The starting design was a 69-residue helical minibinder set against the ubiquinone/menaquinone biosynthesis C-methyltransferase UbiE.

Target sequence: MNDSMKEHWDEIYEALDADELTWYEEIPESSIKLLSKCHINKDESILDVGAGASTFIDYLINQGFTNIIATDISEIALSKIKERLGNEKASLVRWIVDDITQPVHIQNLKDIAVWHDRAVLHFLLEENQQQMYLSTLKKVVKKGGYVIIAAFSLKGAKKCSGLSVKNYDQNMLAEFLGKDFSLLDYFDYTHYMPSREPRPYVYALFQRNQ

Starting binder: MTNEELEQLMLDKFEKAKAEFEQGADDYLVMRKMYRVMYSVKLHATPAFKKKMRNLYYALSYLVGYKDN

Predicted starting complex, target first:
């Protein structure tokens, strides 16, 4: 499973430029909106889980955040962000190649102020995968820290890249995170593929109580 | 092999993957074949053919995303 998942994502990111991916956002508006509701200092840590070739890392650098961590199972995906940023800006980010369902590095992070996940959790269909994700999140996210999760909504597609997904609403995300997290905001957002076809998402922001 | 022959091979491989999808083949395997076609397109295709294949990729990706088996 792990090698086939890395191989799957490596093949996609090798075959397509970032702006050709069906999930590509030029400006990650919904993530930006939720991040703006997080009361954090610029030197606090933000972890982008499954960063892929997304533009969220670019945004964080431009806003002056100084403790940015980008992780993905695909080294090729992270390399696309590095290439887009250029050497100087890429040196501002900590890059971690890791599998969130079998972490070797991510679980050693500490005091994460924002855990950001766009379209990663919804690929984790098995309970043990979901529990490893949650266990890692609880280990590294600080008390008072924030969790942003975006996933295909209940009206969304059932598959992405040929892989089945679990569709979510904000109540399912709250149930998954459990009582230690409080839902602060949520909304549905329809992403449009480069071909203009719709991909409905739910976005939710949580804060850790304990 | 000429560029035209390579591009026809890429299109033939796409049409085979699409036919397999229409016949109920495993969506994951269909999409893997499509990504391999797109890799060949990236390396070898003219800009006009790349645009054509990209549009075909988007159309198939959409159909796969909403097919419920």

The binder's second helix lay along target residues H8 to L16, offering basic side chains to E7, E11 and D17. Its third helix met target E20 and the loops around K159 and M193. All structures and binding changes described here were computed, not measured.

The first step was R32K+Y58W. Binder R32 had formed salt bridges with target E7 and E11, while Y58 had hydrogen-bonded to the target's E20 backbone and rested against E20, T22 and M193 to S195. Predicted binding improved, and the variant became the running best. K32 kept only the E11 bridge, and W58 kept the hydrogen bond and the M193 to S195 contacts. The broader indole may have covered that loop better, though neither substitution was tested alone.

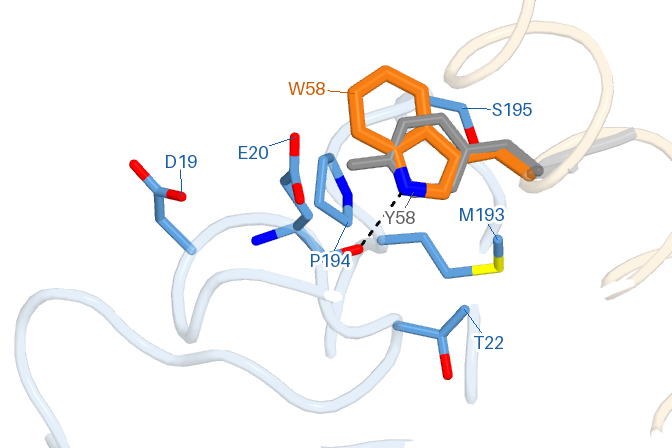
Y58W beside target E20 and M193 to S195, with the old side chain gray, the new one orange and target residues blue. These views use one predicted model apiece and draw its polar contacts as dashes; the discussion ignores those that don't recur across predictions.

Next, D27A replaced an aspartate that had lain against target K159 and paired with its charge. According to the prediction, this variant bound better, and it was carried forward. Alanine still touched K159, and binder Y62 gained contact with target P198. The salt bridge may not have repaid the cost of stripping water from the carboxylate.

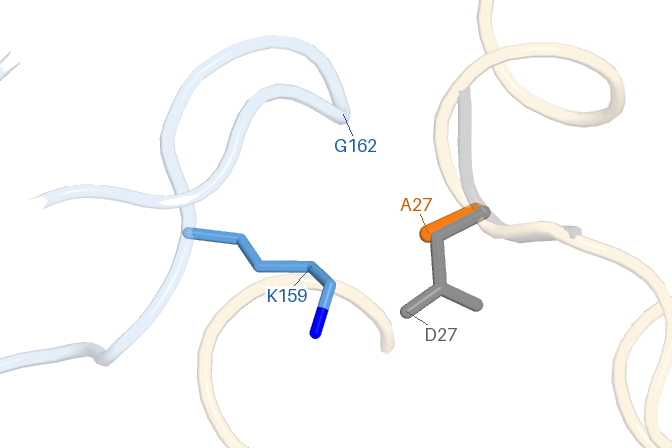
D27A near target K159 and G162.

M31N+R54H+W58F altered the binder's contact with target S161 and G162, its salt bridge to E20, and the indole on the M193 loop. The combination likely disfavored complex formation strongly and was dropped. N31 hydrogen-bonded to the S161 backbone and H54 to E20, but the salt bridge disappeared, and F58 could not bond to the E20 backbone. Binder Y28 also lost its backbone bond to target G162. Any of these losses could have contributed.

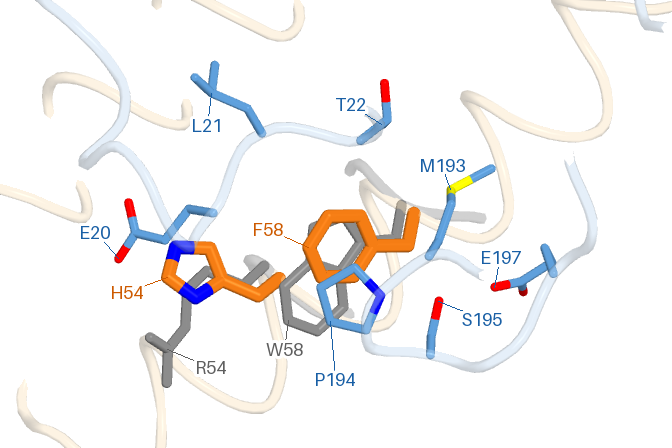
W58F and R54H around target E20, T22 and M193 to S195.

In Y39R+L63K+G65A, the old tyrosine had rested on target E14 and A15, the leucine had no stable partner, and the glycine had made backbone bonds with target K158 and K159. The step appeared to have little effect on modelled binding and was not kept. R39 formed a salt bridge with E14, A65 preserved the backbone bonds, and binder K67 added one to K159. Charge pairing perhaps made up for lost ring packing.

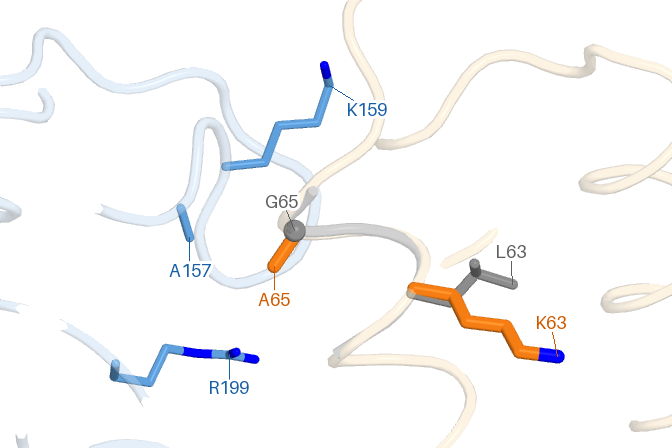
G65A and L63K with target A157, K159 and R199.

Q8K+K32R+Y39R changed a binder glutamine outside the interface, the lysine paired with target E11, and the tyrosine over target E14 and A15. Computed affinity stayed about level, so the running best stood. R32 regained target E7 and R39 paired with E14, suggesting that extra salt bridges along this helix were worth little.

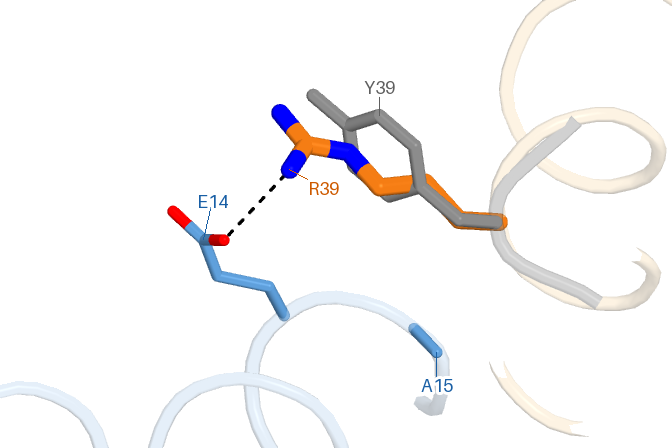
Y39R beside target E14 and A15.

The sixth step was K32H+K42M+K50R. Binder K32 had paired with target E11, and K42 had engaged target D17 and the E14 backbone, while K50 by then had no lasting contact. Predicted binding was severely impaired, and the variant was rejected. It could not be placed reliably on the target, so its contacts were unknown. Removing two positive charges facing an acidic surface was a plausible cause.

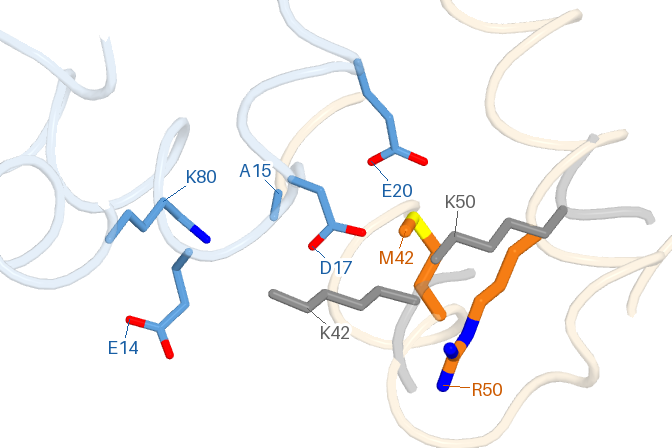
K42M and K50R overlaid on the earlier design's pose, near target E14, D17 and E20.

K32R+K42Y+Y66N again replaced the lysines facing target E11 and D17, along with a tyrosine that had touched target G156 and A157 and bonded to the P198 backbone. The variant was predicted to bind far worse and was discarded. Its position on the target was also uncertain. Since R32 had been tolerated earlier, suspicion fell on the loss of the K42 charge, the Y66 ring, or both.

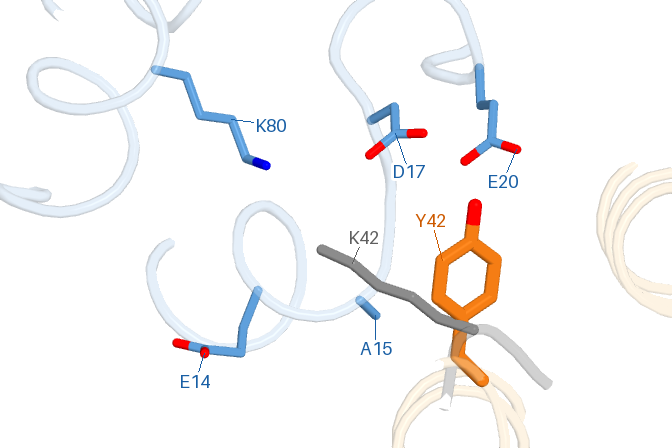
K42Y superimposed on the earlier design's pose, near target E14, D17 and K80.

Y62K exchanged a binder ring that had lain across target M193, E197 and P198. This single substitution likely disfavored complex formation by a wide margin, and tyrosine was retained. Lysine made a salt bridge with E197 but lost M193 and P198. A flexible, charged chain apparently could not replace a flat ring over nonpolar methionine and proline.

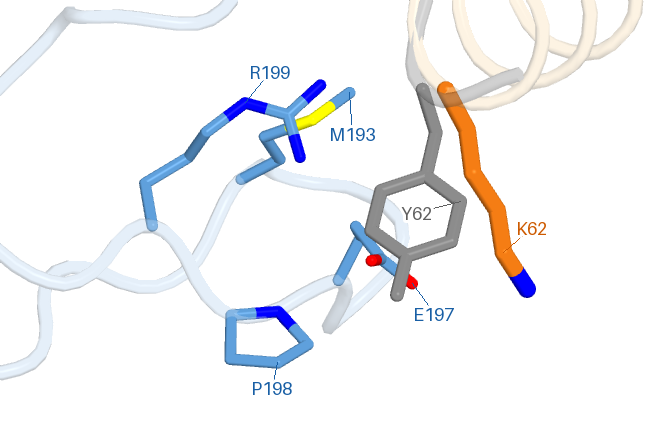
Y62K among target M193, E197, P198 and R199.

A48E placed an acid on the binder's third helix, where alanine had made no regular target contact. It appeared to leave predicted binding unchanged and was not adopted. Glutamate found no partner either, which probably explained the indifference.

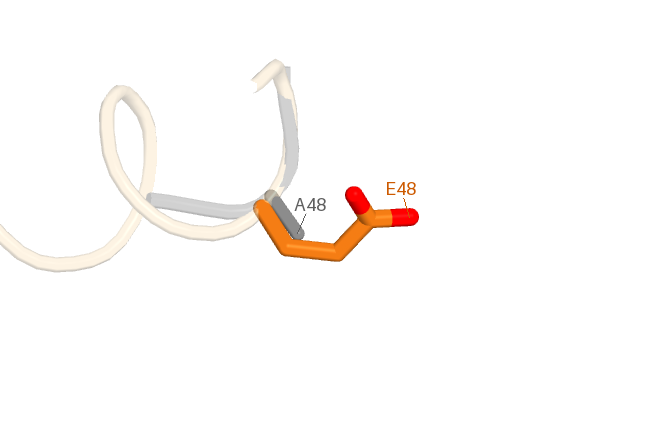
A48E, with no target residue close enough to be drawn.

K32L+Y39K+K50E replaced the partner of target E11, the ring on target E14 and A15, and the unengaged binder K50. Expected affinity fell sharply, leaving the running best in place. L32 touched E11 without balancing its charge, K39 paired with E14, and E50 sat near target E20. Binder K42 also lost its bond to the E14 backbone. A less positive face, with acid approaching acid, probably suited this surface poorly.

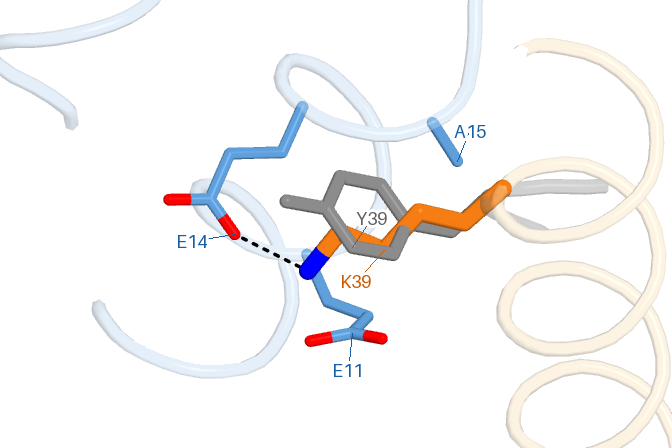
Y39K with target E11, E14 and A15.

M34V+Y66H+K67S followed. Binder M34 had no consistent contact, Y66 had engaged target G156, A157 and the P198 backbone, and K67 had only grazed target K159. Modelled binding improved, making this the running best. V34 stayed out of contact, while H66 rested on A157 and hydrogen-bonded to target R199. S67 made a backbone bond with K159, and binder D68 paired with target K158. A closer fit of the binder's tail seemed likely, although no substitution could be credited individually.

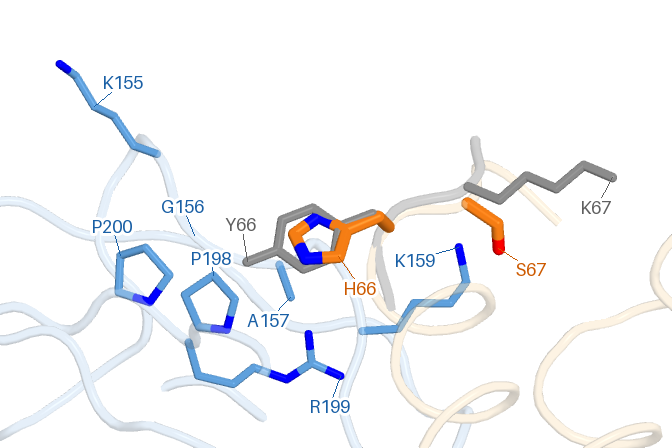
Y66H and K67S near target A157, K159 and R199.

A27G+N69A trimmed the alanine resting on target K159 and a terminal asparagine that had brushed the same residue. According to the prediction, the variant bound worse, and it was set aside. A69 gained a backbone bond to K159, but G27 lost that packing and binder H66 lost its bond to target R199. Glycine may have both removed a useful methyl group and loosened the helix.

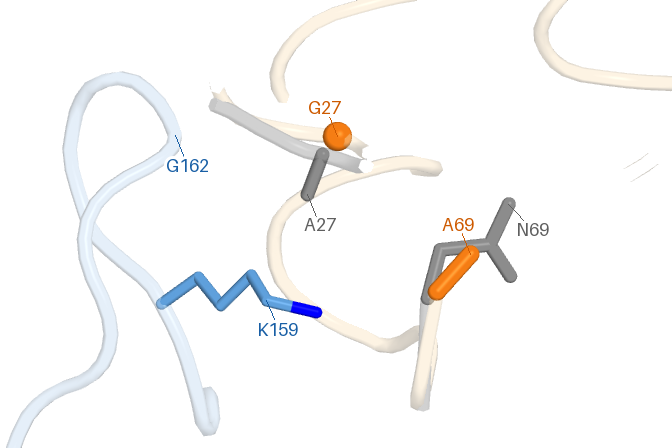
A27G and N69A with target K159 and G162.

Y39R+S40D+H66Y changed the ring over target E14 and A15, a serine without a stable partner, and the histidine bonded to target R199. It likely left complex formation about the same and was not carried forward. R39 lay against E14 and A15, D40 made no lasting contact, and Y66 covered target G156 and A157 without the R199 bond. This hinted that histidine itself was not essential to the earlier gain.

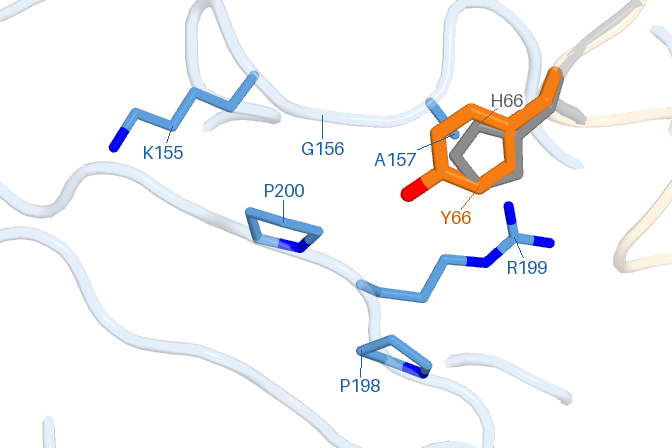
H66Y beside target G156, A157 and R199.

R36E+M38F+R54M replaced binder arginines paired with target E11 and E20, and a methionine on target L16. The step appeared to make little difference to computed binding, and the running best remained. E36 sat near the like-charged E11, F38 kept the L16 contact, M54 reached both L16 and E20, and the bond from binder H66 to target R199 disappeared. Added nonpolar packing may have offset the polar losses.

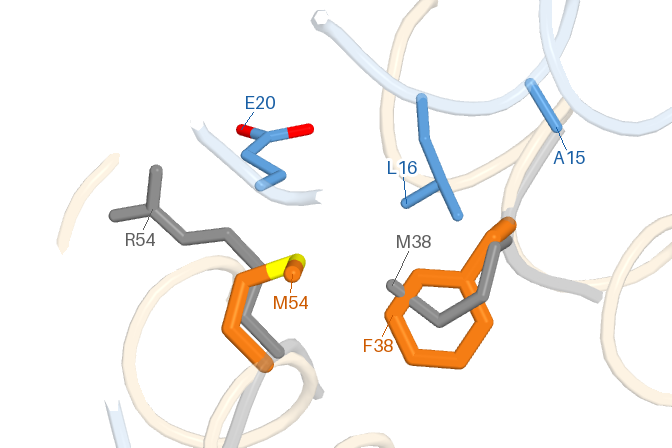
R54M and M38F around target A15, L16 and E20.

Y57N+S61I changed a tyrosine lying on target L16 and T22 and a serine joined to target R199 by a backbone hydrogen bond. Predicted affinity fell, and the pair was rejected. N57 scarcely reached L16, I61 touched T22, and neither I61 nor binder H66 bonded to R199. Reduced cover of L16, the missing bonds, or both could have been responsible.

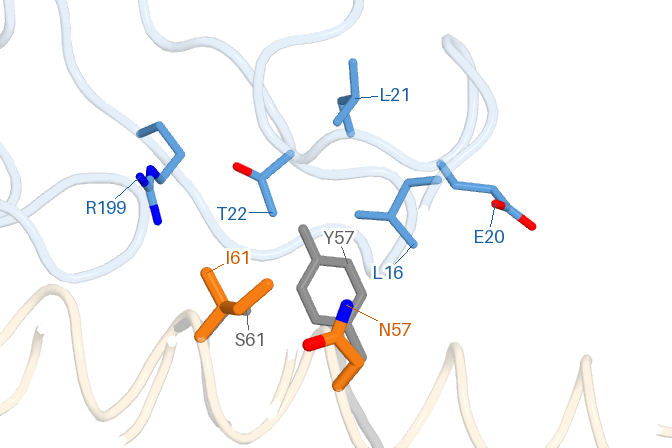
Y57N and S61I near target L16, T22 and R199.

The best design overall came from the eleventh step and carried D27A+R32K+M34V+Y58W+Y66H+K67S. It was predicted to bind far better than the start, with a confidently modelled interface.

Final binder: MTNEELEQLMLDKFEKAKAEFEQGADAYLVMKKVYRVMYSVKLHATPAFKKKMRNLYWALSYLVGHSDN

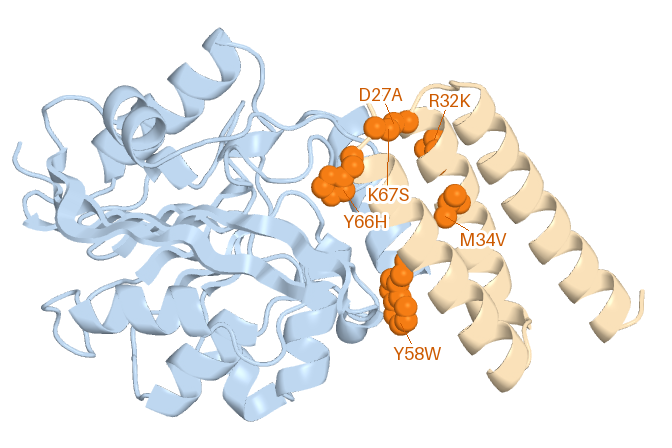
The final complex, with the target pale blue, the binder pale orange and side chains differing from the start as orange spheres.

The predictions favored a binder with aromatic side chains over the target's nonpolar patches: most clearly Y62 on M193 and P198, and, on evidence from combined substitutions, W58 on the M193 loop and Y57 on L16 and T22. They preferred alanine at binder position 27, positive residues at 32 and 42 facing target E11 and D17, and a ring at 66 within a tail that hydrogen-bonded to the target's K159 loop. Binder position 39 accepted tyrosine or arginine, and extra salt bridges brought no evident reward. The changes to avoid were trading the ring at 62 for a charge and, less certainly, shrinking residues 57 or 66 to asparagine, placing glycine at 27, or setting an acid beside target E20.